Side-chain swaps in an antibody against a ribonuclease P protein

The target was the ribonuclease P protein component from Candidatus Borkfalkia.

Target sequence (residues cited without a prefix): MYTRLKKNNEFQRLFTRGKKCFSPALIILYMPSDRMRLGVCVSKKHGKSVRRNRIKRLLREAFRRECPLFPRGYSVILIPKQAEEYSLSAFEKSLHSAMTREGLLK

Starting antibody Fv (heavy chain H: and light chain L:, each numbered sequentially): VH: EVQLQQSGAELARPGASVKLSCKASGYTFTSYKMQWVKQRPGQGLEWIGAINPKSGSTRYIQNFKGKATLTADKSSSTAYMQLSSLASEDSAVYYCARGPNIDTGDLGDYWGQGTSVTVSS VL: DIVMTQSPASLSMAIGEKVTIRCITSTDILANLNWYQQKPGEPPKLLISEYSFHAPGVPSRFSSSGYGTDFVFTIENMLSEDVADYYCLQTEDYPYTFGGGTKLEIK

Predicted complex (target, then binder):
């Protein structure tokens, strides 16, 4: 399980001090934490409110599925790359491959 | 090598129209949006609008709606901006700039050298 | 439209000094801020893109920080080649908007 990042200073800390990595569908920022925490950054250029809310739900579900694979807590920000279509499988695969490359999964 | 070659300087009278061109090479023209930026002498940068050359869809800042018309020709890999009803405040350098990749959102910033437009009474 | 307030409008610095330029936005833009350098007679050049990534070939002495509405661009150890105009650009929402610019000179 994870808790959500909500406050601006939590996001600022990750953008200032977090490690950044790329994957096919996502830009990912992360740093060690006492528990799993998730922030999502979906800007207005990704679409209207309904589309943005769908993207946020997909990102949160992809992260929820990957959470058990982490051996320790991390704070993570997920930023979707612009695309015509978004899917849970694409986000989940991008997240998994990136975190594996970074050495963060078991 | 990515290049954006802009058309030459324009001298126009008030009320006229000009059509500026921006020829792209070194990349797949339809994979990236094309943006246009205005800079009056001694002043800052002003974003005008963008075109998706694959679909032809456009976006404009409010001040340039009706003033600027963006088009793209896939066969020649050339983007165009037509400025209509020219006035003295339209005298500026106009840049084309490659925007983000349409499919991935990745930035790949490249700019043309600018086209000077002078509107004289 | 998102209003960008960039300060200072001009700045004179000695070689080796730290340059600080600020950009404040009228609404939350997350980290969708970019920094451009423009030398006389040249088009603008991207230095720092959204989420504080360096453009290819940009020295590490250039950096950006901030989130939300308050952003800072920094040049560590000013060099003579850094004399230029600098602009922030928000890319959170259309229309995109530039800051007013900062003219950087050698003292």
């Amino acid at each position: 399980m994870y808790t959500r990042l909500k406050k601006n200073n939590e996001f600022q800390r990750l953008f200032t001090r977090g490690k950044k990595c790329f994957s096919p569908a996502l830009i990912i920022l992360y740093m060690p934490s006492d528990r799993m925490r998730l922030g999502v950054c979906v800007s207005k250029k990704h679409g209207k409110s309904v589309r943005r809310n769908r993207i946020k739900r997909l990102l949160r579900e992809a992260f929820r599925r990957e959470c058990p694979l982490f051996p320790r807590g991390y704070s993570v920000i997920l930023i979707p790359k612009q695309a015509e279509e978004y899917s849970l499988s694409a986000f989940e695969k991008s997240l998994h491959s990136a975190m594996t490359r970074e050495g963060l999964l078991k | 090598e990515v290049q954006l070659q802009q058309s030459g300087a324009e001298l126009a009278r008030p009320g006229a129209s000009v059509k500026l061109s921006c020829k792209a090479s070194g990349y797949t023209f339809t994979s990236y949006k094309m943006q246009w930026v205005k800079q009056r002498p001694g002043q800052g940068l002003e974003w005008i609008g963008a075109i998706n050359p694959k679909s032809g869809s456009t976006r404009y800042i409010q001040n340039f709606k009706g003033k600027a018309t963006l088009t793209a020709d896939k066969s020649s890999s050339t983007a165009y901006m037509q400025l209509s009803s020219l006035a003295s405040e339209d005298s500026a350098v106009y840049y084309c700039a490659r925007g983000p990749n349409i499919d991935t959102g990745d930035l790949g910033d490249y700019w043309g050298q600018g086209t000077s437009v002078t509107v004289s009474s | 439209d998102i209003v960008m307030t960039q300060s200072p409008a001009s700045l004179s610095m000695a070689i080796g000094e730290k340059v600080t330029i600020r950009c404040i936005t009228s609404t939350d833009i997350l980290a969708n801020l970019n920094w451009y350098q423009q030398k006389p007679g040249e088009p603008p050049k991207l230095l720092i893109s959204e989420y504080s990534f360096h453009a290819p070939g940009v020295p590490s002495r250039f950096s950006s920080s901030g989130y939300g509405t308050d952003f800072v661009f920094t040049i560590e150890n000013m060099l003579s080649e850094d004399v230029a105009d600098y602009y922030c650009l928000q890319t959170e929402d259309y229309p995109y908007t530039f800051g007013g610019g900062t003219k950087l000179e050698i003292k």

All structures and binding outcomes here were predicted by computer, and none was measured in an experiment.

Step 1 made two swaps in CDR-L2 of the starting design, the first parent: L:Tyr51Asp and L:Phe53Leu. Predicted binding was weaker. In the parent, L:Tyr51 lay against the target's Phe15 and Ile79, with a backbone hydrogen bond to Lys20, while L:Phe53 covered Lys20, Phe22 and Ile27. The variant could not be placed reliably, but removing both rings from this largely nonpolar surface was a plausible cause.

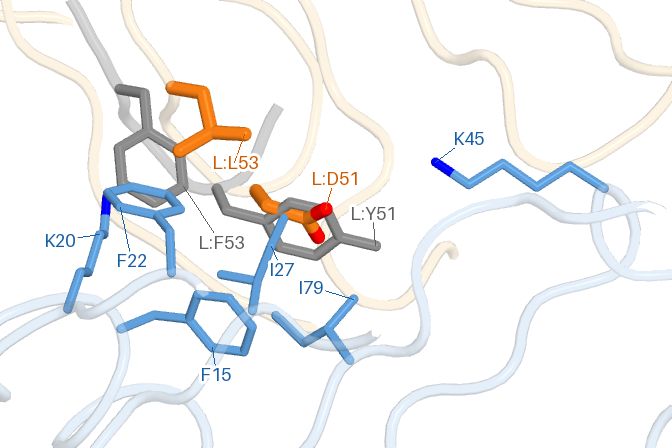
L:Tyr51Asp and L:Phe53Leu near Phe15, Lys20, Phe22, Ile27 and Ile79, with old side chains in gray, new ones in orange and target residues in blue. Throughout, dashed lines are the polar contacts of just the one model drawn; the text follows the consensus of the predictions, so the two can differ.

Step 2, L:Ala31Ile in CDR-L1, was predicted to be highly damaging. The alanine methyl group had rested on Phe15, in a target helix. No trustworthy complex emerged with isoleucine, which suggested that the space was too tight for a larger, branched side chain, however hydrophobic.

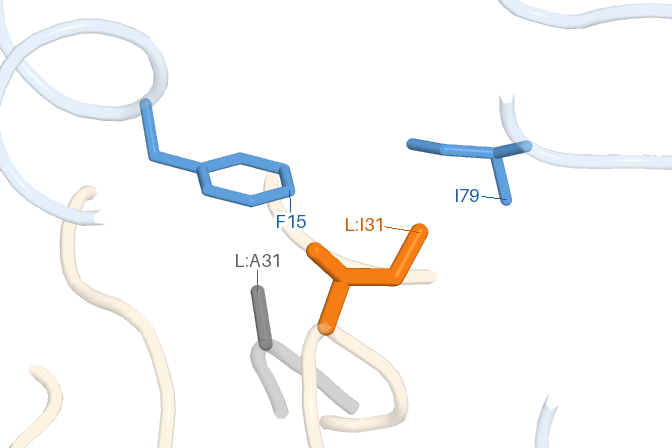
L:Ala31Ile beside the target's Phe15 and Ile79.

Step 3 combined L:Leu30Met in CDR-L1 with L:Thr91Trp in CDR-L3, and the variant was predicted to bind far more weakly. L:Leu30 had sat against Cys41 and Ser43, and the backbone of L:Thr91 had hydrogen-bonded to Lys45. The new binding geometry was uncertain. A bulky indole might have displaced that backbone, though the two swaps could not be judged separately.

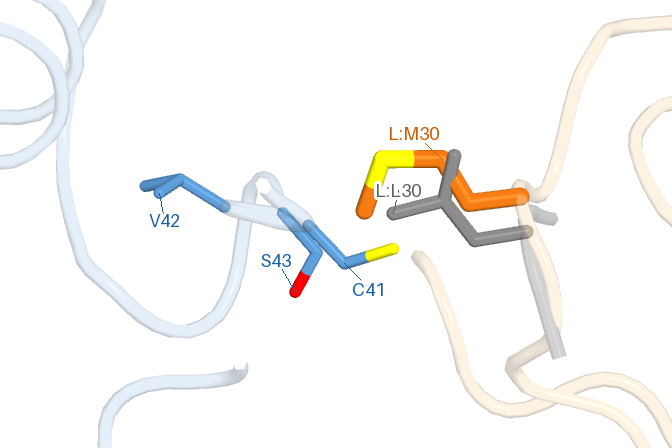
L:Leu30Met with the target's Cys41, Val42 and Ser43.

In step 4, L:Leu30Ile and L:Tyr51Asn together made predicted binding much weaker, and no dependable placement was found. Isoleucine moved a branch closer to the backbone at the position facing Cys41 and Ser43, and asparagine replaced the ring on Phe15 and Ile79 with a small polar amide. Either could have spoiled the fit.

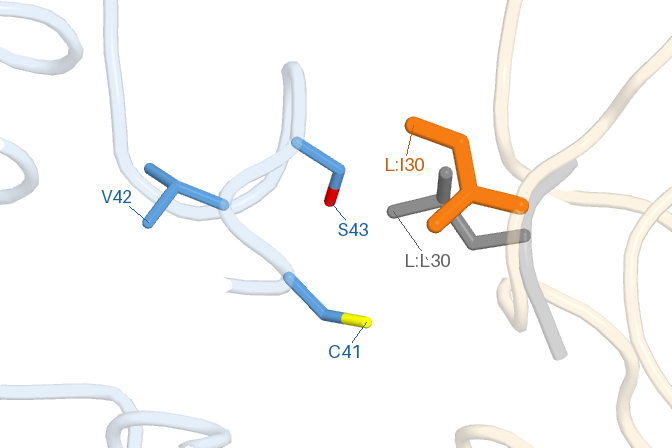
L:Leu30Ile next to the target's Cys41, Val42 and Ser43.

Step 5 tried L:Tyr51Asp alone, which was predicted to be damaging. Aspartate kept the backbone hydrogen bond to Lys20 but lost Phe15 and Ile79. Elsewhere, L:Leu30 left Cys41, H:Thr104 touched Gln82 without its former backbone bond, H:Asp106 switched its salt bridge from Lys81 to Lys45, and L:Asp93 paired with Lys44. The new charge pairs apparently could not make up for the lost nonpolar contact.

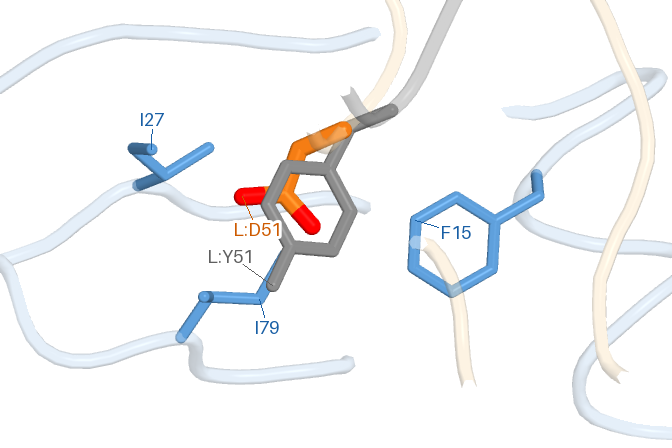
L:Tyr51Asp among the target's Phe15, Ile27 and Ile79.

Step 6 introduced L:Asn32Glu in CDR-L1 and L:Tyr96Arg in CDR-L3, a pair predicted to be severely damaging. Both original residues had only grazed Lys45, with L:Asn32 also brushing Ser43. Arginine near a lysine could have been repulsive, but the variant's position was unresolved, and such light contacts did not explain so large a loss.

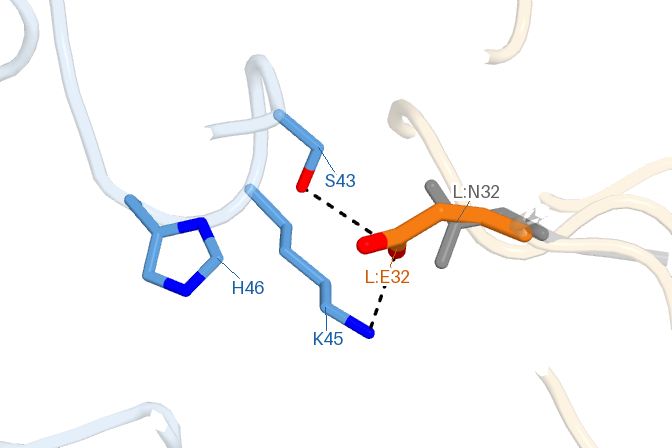
L:Asn32Glu near the target's Ser43, Lys45 and His46.

With L:Leu30Met and L:Glu92Asn, the step 7 variant was predicted to bind more weakly. Methionine kept Cys41 and Ser43 and also reached Val42. In CDR-L3, L:Glu92 had leaned on Ser43 and hydrogen-bonded to the backbone of Lys44. Asparagine lost the Lys44 bond, although its own backbone bonded to Ser43 and still to Lys45. Giving up a long, acidic side chain beside two lysines may have been the cost, but neither swap was isolated.

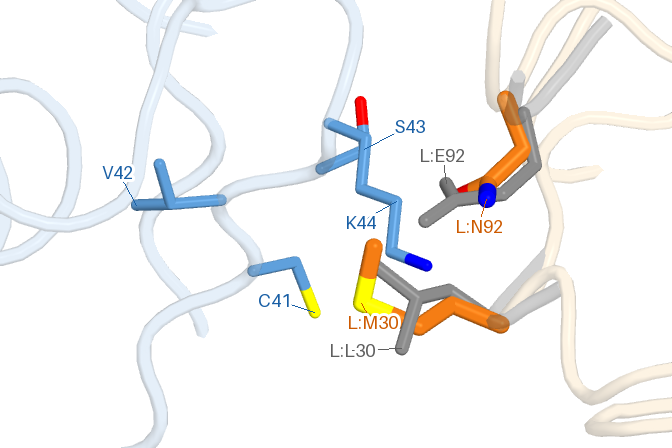
L:Glu92Asn and L:Leu30Met along the target's Cys41, Val42, Ser43 and Lys44.

Step 8 paired L:Leu30Thr with L:Tyr51Ile, and predicted binding was weaker. Threonine made no lasting contact with the target, and isoleucine retained Phe15 but neither Ile79 nor the Lys20 bond. L:Ser52 gained a hydrogen bond to the Phe15 backbone and L:Phe53 reached Ile79, while the heavy chain lost its links to Lys81 and Gln82. The smaller side chains seemed unable to span the original surface.

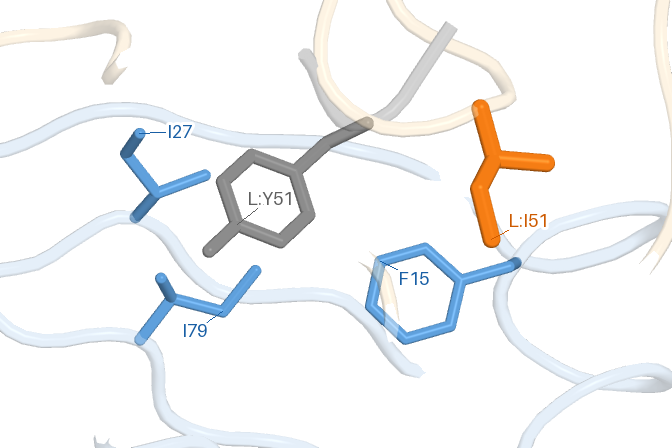
L:Tyr51Ile with the target's Phe15, Ile27 and Ile79.

The swaps of step 9, L:Leu30Phe and L:Thr91Asp, were predicted to weaken binding greatly, leaving no credible arrangement of the complex. Phenylalanine might have crowded Cys41 and Ser43. Aspartate near Lys45 looked favorable by charge, but L:Thr91 had bonded to that lysine through its backbone, so an acidic side chain need not have pointed toward it. The parent was still the starting design.

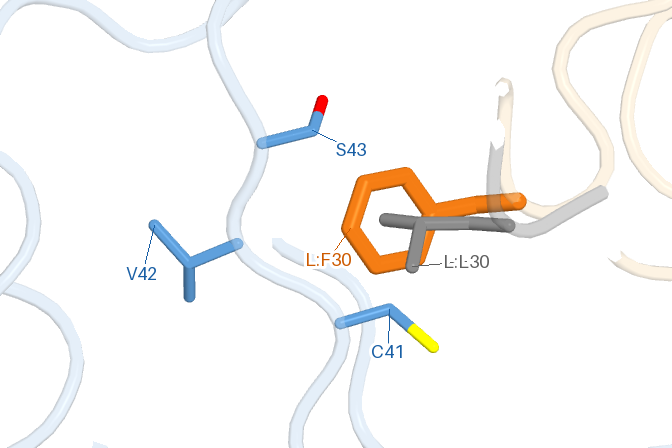
L:Leu30Phe beside the target's Cys41, Val42 and Ser43.

Step 10, H:Asp103Met in CDR-H3, was predicted to be advantageous. The aspartate had been close to the like charge of Glu84, whereas neutral methionine rested against that residue. L:Tyr67, in the framework, gained contact with Cys41, and L:Asp93 formed a salt bridge with Lys44. The salt bridge from H:Asp106 to Lys81 and the backbone bond from L:Glu92 to Lys45 were lost. Relief of repulsion in this arrangement was a likely source of the gain, and the variant became the parent.

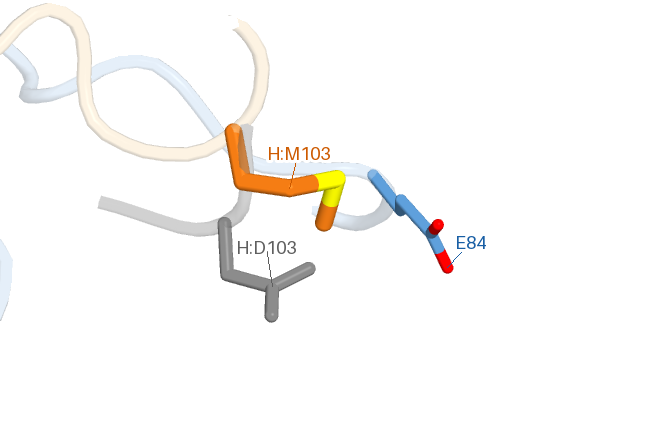
H:Asp103Met next to the target's Glu84.

Step 11 added H:Thr104Trp and L:Tyr51Asp to the new parent, and the result was predicted to bind more weakly. H:Thr104 had only skimmed Lys81 and Gln82, and tryptophan found no stable partner. L:Tyr51 had covered Phe15, Cys41 and Ile79, of which aspartate kept only Phe15. H:Met103 also left Glu84. The loss agreed with step 5, leaving the tryptophan's own effect unclear.

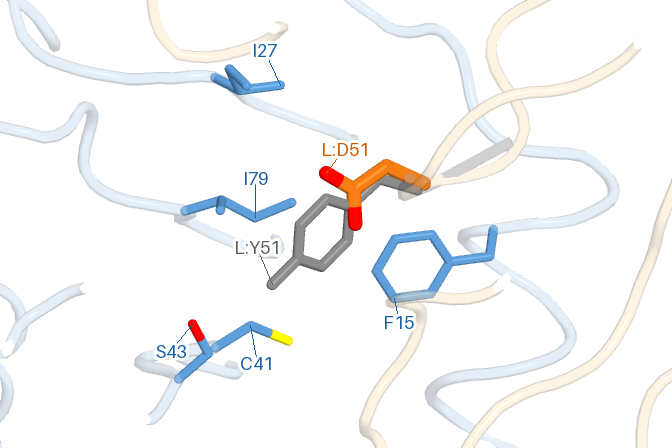
L:Tyr51Asp amid the target's Phe15, Ile27, Cys41, Ser43 and Ile79.

In step 12, L:Tyr51Phe and L:Ser52Ile gave a design predicted to bind more tightly. Phenylalanine preserved the contacts with Phe15, Cys41 and Ile79 and made a backbone hydrogen bond to Lys20, so the tyrosine hydroxyl appeared dispensable. Isoleucine kept the serine's backbone bond to Lys20 and added contact with Phe15.

The neighbors also rearranged. H:Met103 moved from Glu84 to Ile27, Pro80 and Lys81, H:Ile102 met Ile27 as L:Phe53 left it, and L:Tyr67 lost Gln12. Fuller nonpolar cover of Phe15 probably helped, though the credit belonged to the pair. Both swaps were carried forward.

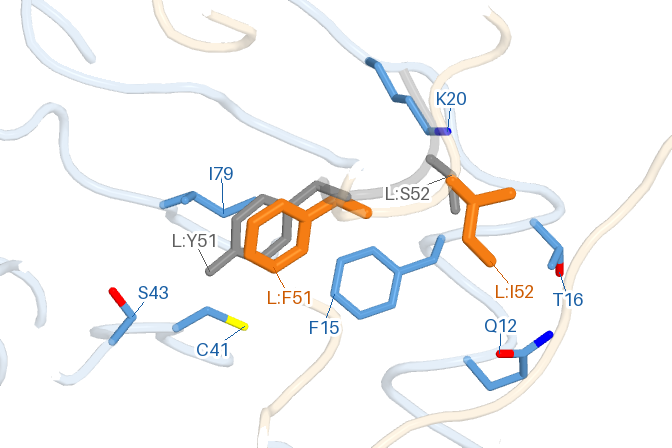
L:Tyr51Phe and L:Ser52Ile near the target's Gln12, Phe15, Thr16, Lys20, Cys41 and Ile79.

Step 13 made L:Leu30Glu and L:Glu92Tyr, and predicted binding fell sharply. The variant had no well-defined position on the target. The first swap put a charge where leucine had met Cys41 and Ser43, and the second replaced the carboxylate that had bonded to the Lys44 backbone with a bulky ring. Both could have disturbed the same short stretch of the target.

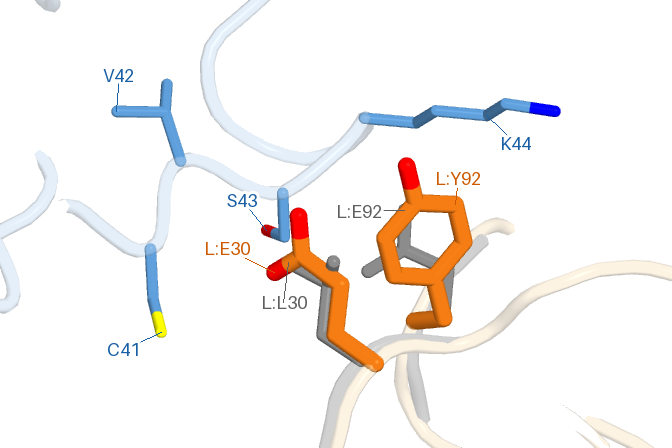
L:Glu92Tyr and L:Leu30Glu, with the variant laid onto the parent's pose, beside the target's Cys41, Val42, Ser43 and Lys44.

For step 14, L:Glu92Pro and L:Asp93Asn, the prediction was much weaker binding, without a reliable docking geometry. L:Glu92 had contacted Ser43 and Lys44, and L:Asp93 had lain against Lys44. The swaps removed both negative charges beside that lysine, and proline, which cannot donate a hydrogen bond and restricts the backbone, might also have reshaped CDR-L3.

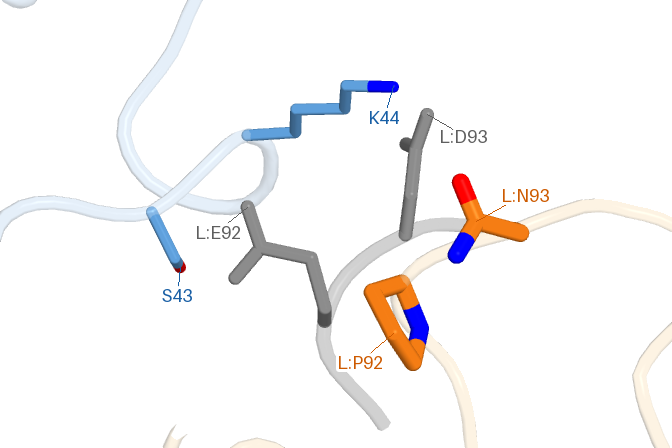
L:Glu92Pro and L:Asp93Asn by the target's Ser43 and Lys44.

Step 15 brought H:Gly99Leu and H:Met103Asp into CDR-H3, and predicted binding was stronger. Neither glycine nor leucine at H:99 touched the target consistently. Methionine had lain on Ile27, Pro80 and Lys81. The restored aspartate stayed against Lys81, bonded to it through its own backbone, and hydrogen-bonded to the backbone of Gln82. L:Tyr67 regained Gln12, and L:Phe51 lost Cys41.

Thus the residue whose removal was favored in step 10 now had polar partners in place of a like-charged neighbor. Its value seemed to depend on where the loop sat, which leucine might have influenced, though neither swap was tried alone on this parent. The variant became the new parent.

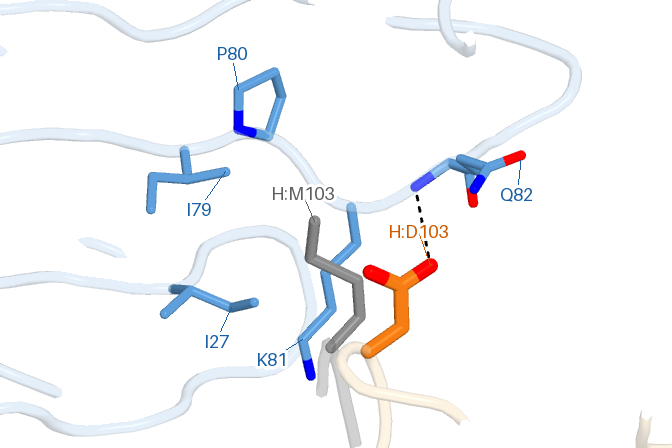
H:Met103Asp with the target's Ile27, Ile79, Pro80, Lys81 and Gln82.

Step 16 combined L:Ala31Pro with L:Tyr96Val and was predicted to be very damaging. L:Ala31 had touched Phe15, and L:Tyr96 had only just reached Lys45. The variant's placement remained in doubt. Proline could have distorted CDR-L1 at the close fit suggested by step 2, and valine could have removed support for the surrounding loops. The parent was retained.

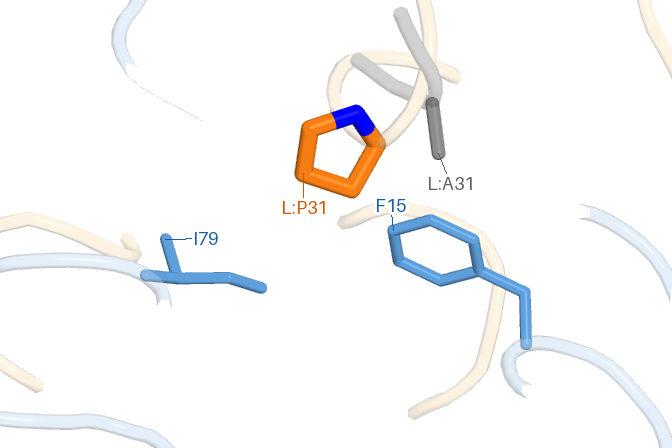
L:Ala31Pro beside the target's Phe15 and Ile79.

The best design was the one from step 15, which differed from the start by H:Gly99Leu, L:Tyr51Phe and L:Ser52Ile. Its interface was modelled with confidence, and it was predicted to bind far more tightly than the starting design.

Final sequence: VH: EVQLQQSGAELARPGASVKLSCKASGYTFTSYKMQWVKQRPGQGLEWIGAINPKSGSTRYIQNFKGKATLTADKSSSTAYMQLSSLASEDSAVYYCARLPNIDTGDLGDYWGQGTSVTVSS VL: DIVMTQSPASLSMAIGEKVTIRCITSTDILANLNWYQQKPGEPPKLLISEFIFHAPGVPSRFSSSGYGTDFVFTIENMLSEDVADYYCLQTEDYPYTFGGGTKLEIK

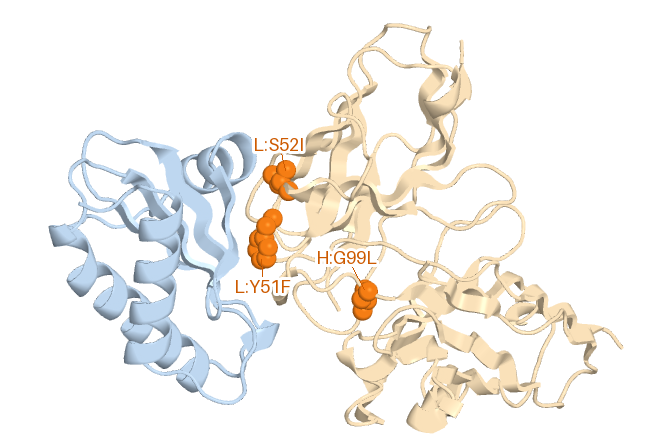
The whole final complex, with the target in pale blue, the binder in pale orange and side chains that differ from the start as orange spheres.

The predictions favored nonpolar cover of Phe15 and the neighboring strands. This came from a small alanine at L:31, an aromatic ring at L:51 reaching Ile79, and isoleucine at L:52, with the backbones of the last two bonded to Lys20. L:Phe53 lay on Lys20 and Phe22, H:Ile102 on Ile27, and the framework residue L:Tyr67 along the helix from Asn8 to Phe15. Leucine at L:30 suited Cys41 and Ser43, although its replacements were only ever tried alongside other swaps.

Around Lys44 and Lys45, the predictions favored acidic and polar partners: L:Glu92 and L:Asp93 for Lys44, and L:Glu50, L:Asn32 and the L:Thr91 backbone for Lys45. At H:103, aspartate suited a position by Lys81 and Gln82, while methionine was preferred when the loop lay near Glu84.

The changes to avoid, by these predictions, were enlarging L:31 and losing the ring at L:51. Paired swaps that removed the acid at L:92 or altered L:91 or L:96 also fared poorly, as did those placing proline in CDR-L1 or CDR-L3.